# Mutating a nanobody against a Mesorhizobium winged helix-turn-helix regulator

The surface this nanobody covers is mostly helical and mixes nonpolar with charged side chains. It belongs to a winged helix-turn-helix transcriptional regulator from an unclassified Mesorhizobium, and the sequence shown may be just one domain of that protein.

Target: MLPCRICGRSTVVALAEEDRSEKLPSYAASAAGLLAAMGNEKRLLSLFIMAKGEIRVRDLAFRVGLSQPALSQHLVMLRKFDLVAKRRERNTTFYSCTDRALKLIQLLERWVENDMLSDLNP

Starting nanobody: EVQLVESGGGLVQAGGSLRLSCAASGSVRFVLRTGWYRQAPGKQRVVVASISWLGRPAYSNSVKGRFTISRDNAKNTVYLQMNSLKPEDTAVYYCWLGLLFSPPYWGQGTQVTVSS

Every structure and outcome here is a computed prediction, not an assay result. Residues are numbered sequentially along each chain, without an antibody numbering scheme. Mutations always belong to the binder, and each design is compared with its parent, the best design so far. The starting nanobody has no reliable position on the target.

## W53H

What happens when histidine replaces the tryptophan at position 53, in CDR2? Predicted binding is reduced. Histidine offers a smaller, more polar ring, but neither design can be placed reliably, so no contact explains the drop. The starting sequence remains the parent.

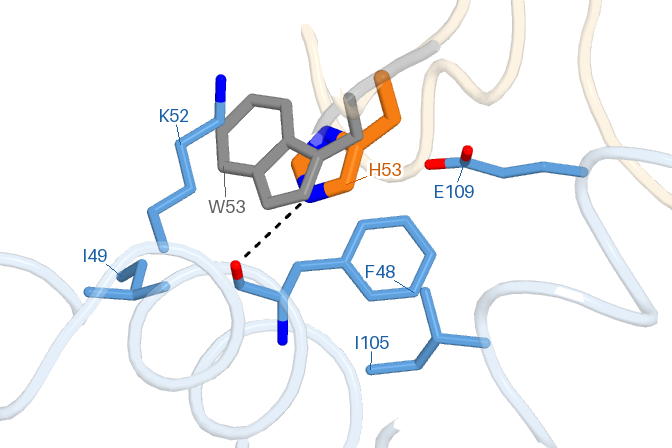
W53H near target Phe48, Lys52 and Glu109, with the old side chain gray, the new one orange and target residues blue, as in all the close-ups. Here and below, any dashes link polar atoms that lie close in one sampled model; the text goes by what most predictions agree on, which may be fewer bonds.

## W53Y

And with tyrosine at the same position? Predicted binding is essentially unchanged, and the placement is still uncertain. A large aromatic ring may substitute for tryptophan more readily than histidine does, but the mutation is not kept.

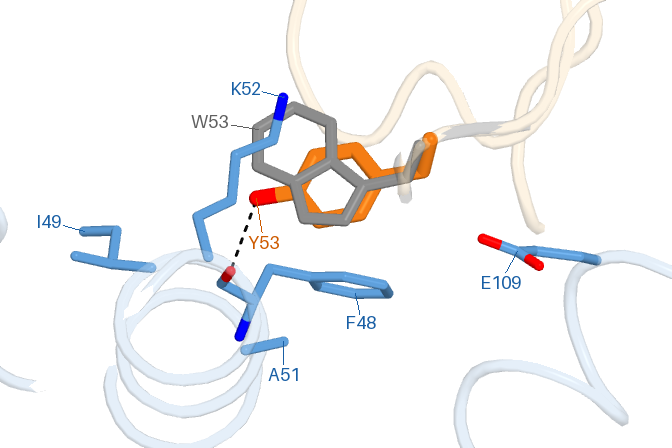
W53Y with target Phe48, Ile49, Lys52 and Glu109.

## F30L

How does the nanobody respond to leucine in place of Phe30, in CDR1? Predicted binding is improved. A defined complex now emerges, with Leu30 resting against target Leu45 and Phe48. A compact, branched side chain may fit this nonpolar patch better than a rigid ring. This design becomes the parent.

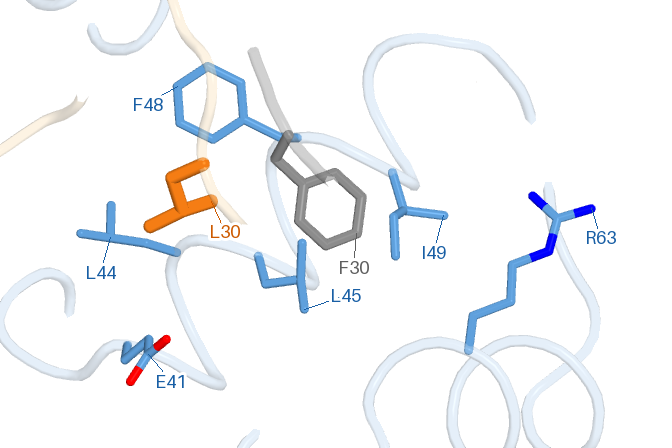
F30L with target Leu45, Phe48 and their neighbors.

## V28I/R33S/S52T

What follows from two mutations in CDR1 and one in CDR2? Predicted binding is greatly improved, and all three are carried forward.

Binder Arg33 gives up a salt bridge to target Glu113, and its serine replacement only grazes Val112 and Glu113. Thr52 lies against target Glu109 and hydrogen-bonds to it, where serine hardly reached. Position 28 makes no lasting contact in either form. Elsewhere, binder Leu54 gains target Ile105 and Gln106, and binder Arg29 bonds to the backbone of target Arg63, while binder Val47 loses target Leu120. Removing the long arginine may let CDR2 settle closer, though no single mutation can be credited.

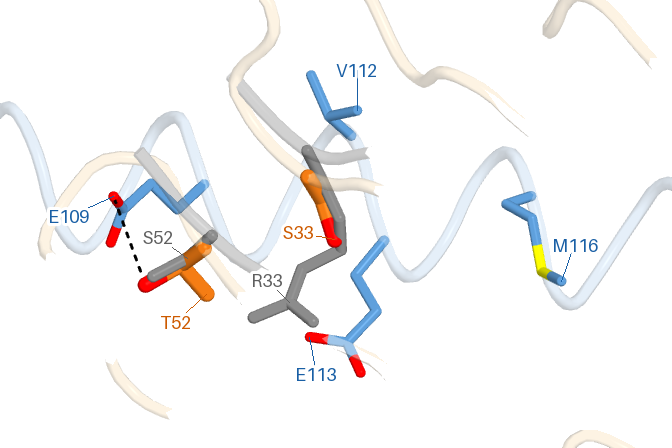
R33S and S52T with target Glu109, Val112, Glu113 and Met116.

## R29K/L99I

What do conservative swaps in CDR1 and CDR3 do? They leave predicted binding about unchanged. Binder Arg29 touches target Leu45 and bonds to the Arg63 backbone, but sits near the like-charged Lys42. Lysine trades all this for a salt bridge to target Glu41, perhaps an even exchange. Position 99 just brushes target Val112 either way. The parent stays.

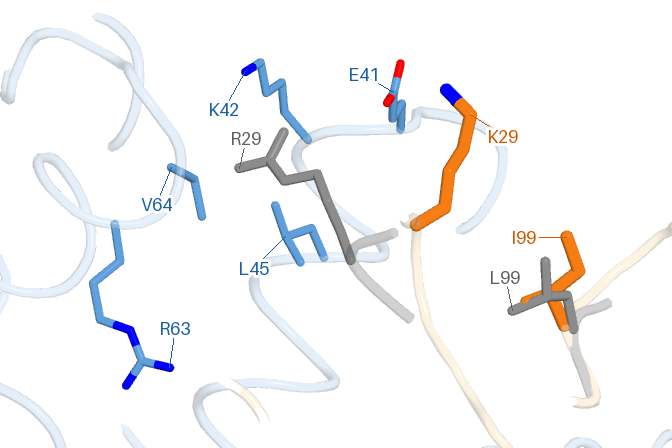
R29K and L99I with target Glu41, Lys42, Leu45 and Arg63.

## L30G/L54K

Suppose one leucine becomes glycine and another lysine? Predicted binding is sharply reduced, and the complex is no longer well defined. In the parent, Leu30 covers target Leu45 and Phe48, while Leu54 nestles among target Ala51, Ile105, Gln106 and Glu109. Glycine removes a side chain and lysine brings charge to a partly nonpolar site. Either could be responsible, and both are discarded.

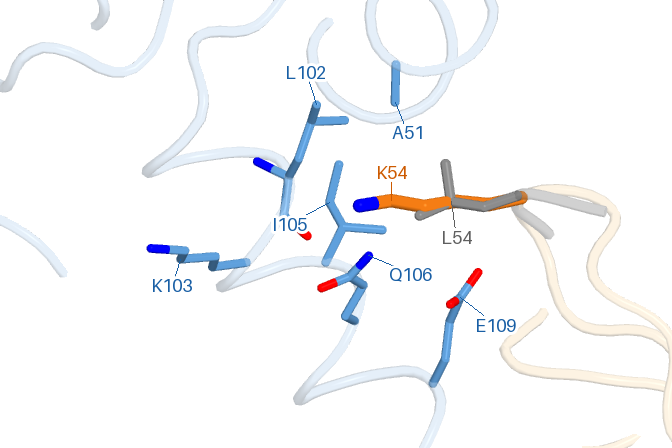
L54K, laid onto the parent's pose, with target Ala51, Ile105, Gln106 and Glu109.

## W53Q

How does glutamine fare at position 53? Predicted binding is heavily reduced, with no dependable placement. The parent's Trp53 lies against target Phe48 and Lys52 and hydrogen-bonds to the Phe48 backbone, while its own backbone bonds to Lys52 and Glu109. Glutamine can donate a hydrogen bond but lacks the broad ring that probably holds this arrangement together. Tryptophan stays.

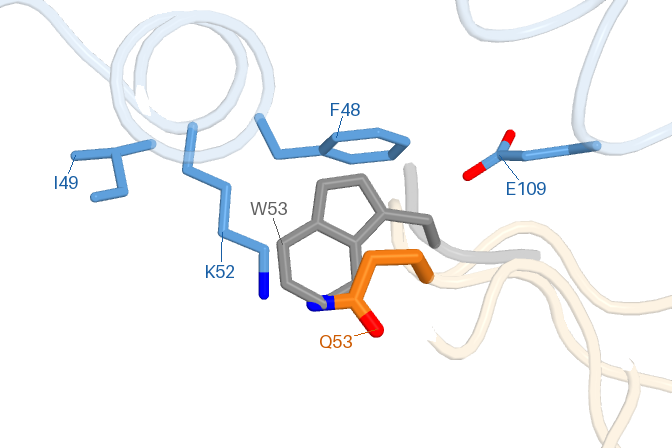
W53Q with target Phe48, Ile49, Lys52 and Glu109.

## G55D/P57I

What comes of adding an acid and replacing a proline in CDR2? The pair gives improved predicted binding and becomes the parent. Asp55 forms a salt bridge with target Lys52, where glycine had no steady partner. Position 57 makes no steady contact before or after.

Binder Arg45, Val47 and Leu100 also gain target Asn121, Leu117 and Phe48, respectively, while binder Arg29 loses target Leu45 and Arg63, and binder Leu32 loses target Leu108. The charge pairing is a plausible cause, but removing proline could also reshape the loop.

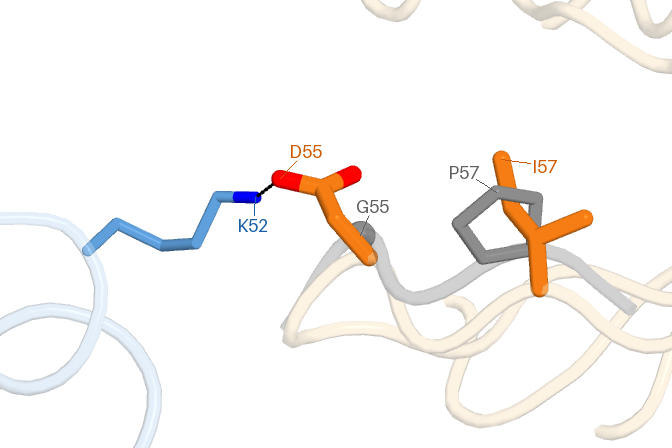
G55D and P57I with target Lys52.

## R29T/W53H/L99G

What if each CDR receives a smaller residue? The result is reduced predicted binding, so the parent stands. Thr29 escapes the like charge of target Lys42 and touches Leu45, His53 keeps the same partners as tryptophan, and Gly99 skims target Met116. Binder Leu100 gains target Leu45, but binder Trp106 loses Met116. These contacts do not clearly explain the result. Histidine also fared worse on its own earlier, so its smaller ring may contribute.

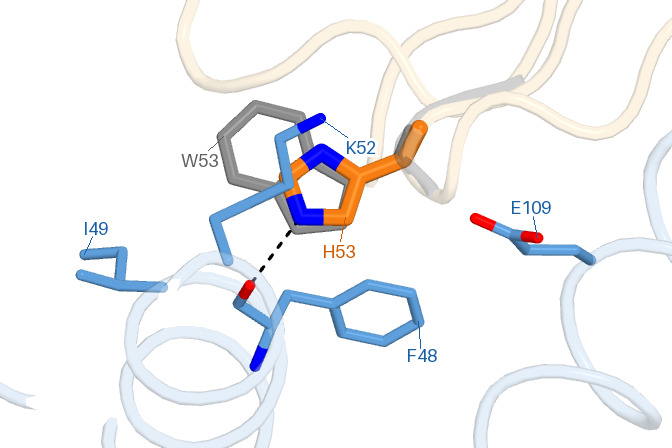
W53H with target Phe48, Ile49, Lys52 and Glu109.

## T52H

What does histidine do at position 52 of CDR2? Predicted binding is much reduced, and the nanobody loses its defined position. The parent's Thr52 sits against target Glu109 and hydrogen-bonds to it. Since serine also allowed a defined complex, the likely problem is that a ring is too bulky here. Threonine is retained.

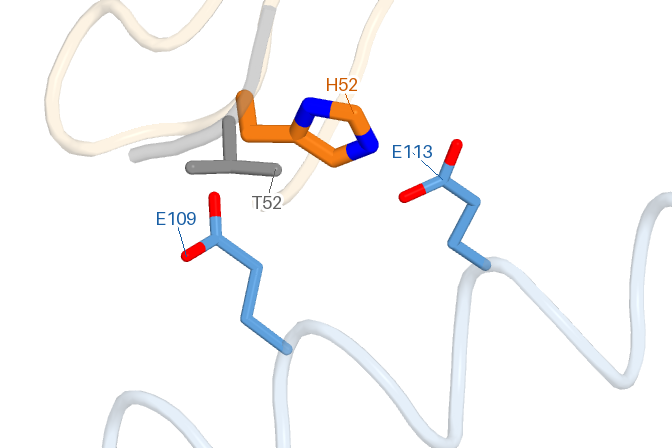
T52H with target Glu109 and Glu113.

## G98L

What happens when Gly98, in CDR3, acquires a leucine side chain? Predicted binding is strongly improved. Glycine scarcely reaches target Met116, whereas leucine presses against both Val112 and Met116, probably filling an empty nonpolar space. Binder Arg29 and Leu100 also gain target Leu45, and binder Phe101 gains target Leu44, suggesting that the whole region seats more snugly. This is the new parent.

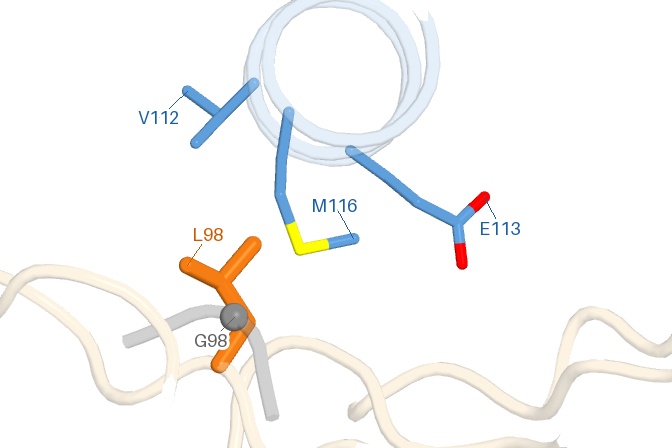
G98L with target Val112, Glu113 and Met116.

## S50A/L98N/L100V

How do alanine in CDR2 and asparagine and valine in CDR3 work together? Predicted binding is reduced by a wide margin. Ala50 loses serine's faint contact with target Glu113, polar Asn98 only grazes Val112 and Met116, and Val100 keeps Leu45 but no longer reaches Phe48. Binder Arg29 also loses target Leu45, and binder Leu32 loses target Glu109 and Val112. Thinner nonpolar coverage is the likely cost, though the mutations are not separated. None is kept.

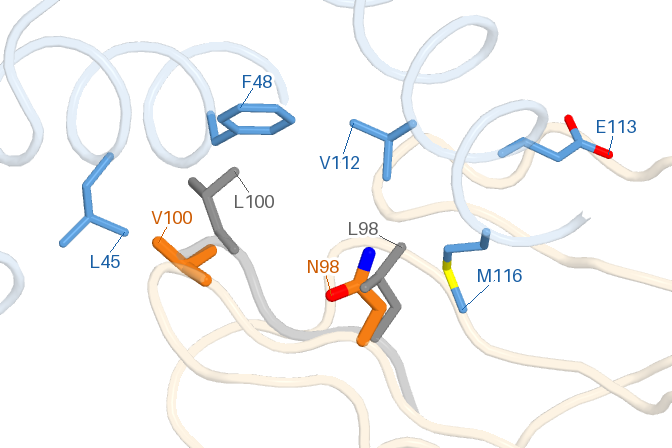
L98N and L100V with target Leu45, Phe48, Val112 and Met116.

## S50G/R56S/F101Q

And two smaller residues in CDR2, with a glutamine in CDR3? Predicted binding is greatly reduced, and no reliable complex forms. In the parent, Ser50 hardly meets target Glu113, Arg56 lies near the like-charged Arg110, and Phe101 leans on target Glu41 and Leu44. Losing the phenyl ring or loosening CDR2 with glycine may outweigh any relief from repulsion. The parent is kept.

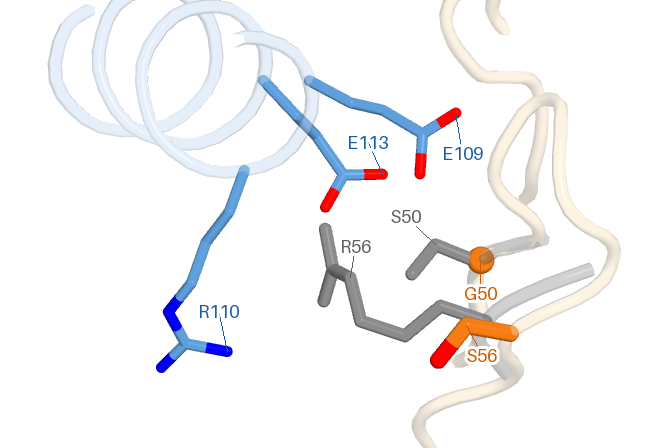
R56S and S50G, laid onto the parent's pose, with target Glu109, Arg110 and Glu113.

## L30Y

How does tyrosine compare with leucine at position 30? With tyrosine, predicted binding is reduced. It keeps target Leu45 but touches Ile49 instead of Phe48. Binder Ser50 gains a hydrogen bond to target Glu113, yet binder Trp53 loses its backbone bond to Glu109, and binder Arg29 leaves target Lys42 and Leu45. As with the original phenylalanine, a ring seems to fit less well, so leucine stays.

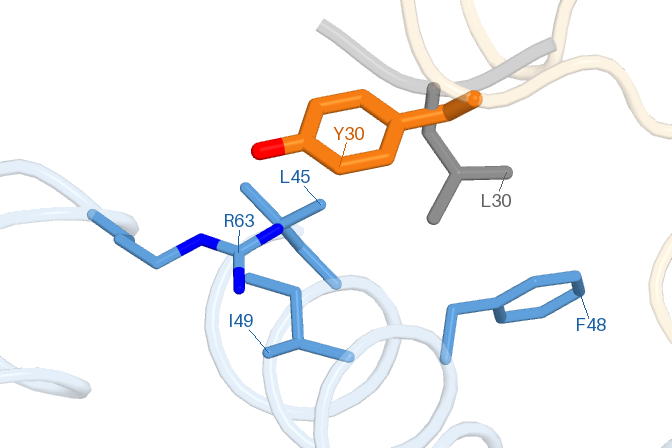
L30Y with target Leu45, Phe48, Ile49 and Arg63.

## P104E

What is the effect of glutamate at position 104, in CDR3? Predicted binding is steeply reduced, leaving the placement uncertain. The parent's Pro104 rests on target Met116. Glutamate would put a charge beside that nonpolar side chain and remove proline's restraint on the loop, and either could matter. Proline remains.

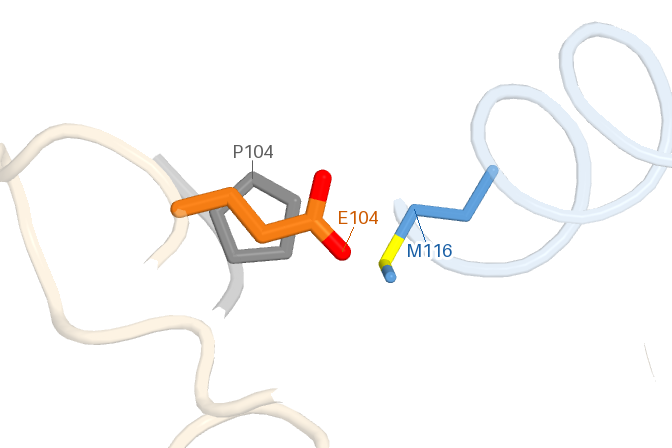
P104E with target Met116.

## R56K/L98V

What about keeping the charge at position 56 and the nonpolar character at 98, with different side chains? Predicted binding is reduced, and the pair is dropped. Lys56 no longer sits near target Arg110, while the shorter Val98 holds Val112 but loses Met116. Binder Leu100 gains target Leu44, but binder Arg29, Leu32 and Trp96 lose target Leu45, Glu109 and Leu117, respectively. Leucine's reach probably matters, although the lysine may share the blame.

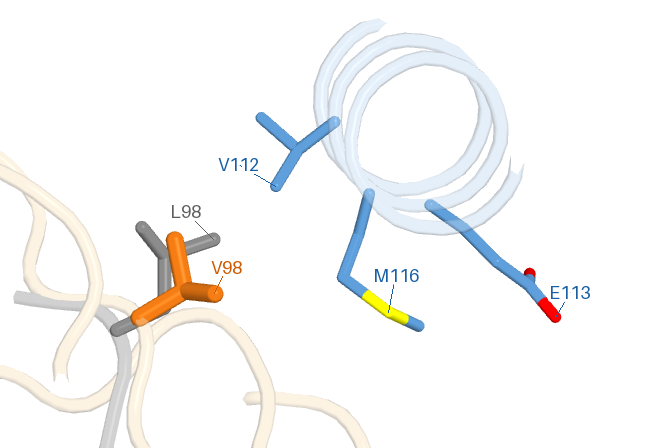
L98V with target Val112, Glu113 and Met116.

## The best design and what the target wants

The best design is the one produced by G98L, carrying V28I/F30L/R33S/S52T/G55D/P57I/G98L. Its predicted binding is greatly improved over the start, and its modelled interface is well defined.

Final nanobody: EVQLVESGGGLVQAGGSLRLSCAASGSIRLVLSTGWYRQAPGKQRVVVASITWLDRIAYSNSVKGRFTISRDNAKNTVYLQMNSLKPEDTAVYYCWLLLLFSPPYWGQGTQVTVSS

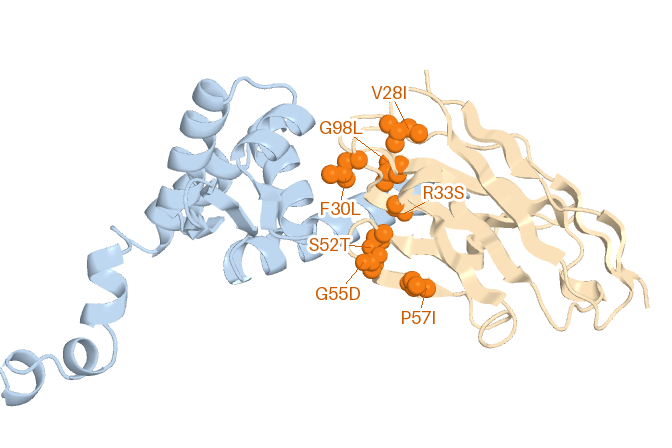
The whole final complex, with the target pale blue, the binder pale orange and side chains that differ from the start as orange spheres.

The predictions favor covering two nonpolar patches. On target Leu44, Leu45 and Phe48, leucine suits binder position 30, supported by Leu32, Leu100 and Phe101. On target Val112, Met116, Leu117 and Leu120, they favor leucine at binder position 98 and proline at 104, with Trp96, Trp106 and the framework's Tyr37, Arg45 and Val47 completing the cover.

In CDR2, they favor a small hydroxyl-bearing residue at 52 facing target Glu109, and a large aromatic at 53 against target Phe48 and Lys52. Binder Leu54 beside target Ile105, Asp55 paired with target Lys52, and CDR1's Ser33, which ends up hydrogen-bonded to target Glu113, also belong to the favored set, though none is tested alone.

The predictions disfavor aromatic rings at binder position 30, histidine at 52, histidine or glutamine at 53, and glutamate at 104. Designs that shorten the side chains covering the nonpolar patches, or make them polar, also fare worse. Charge pairing alone is a weak guide, since one large predicted gain gives up a salt bridge and the best design still carries several like-charge pairs.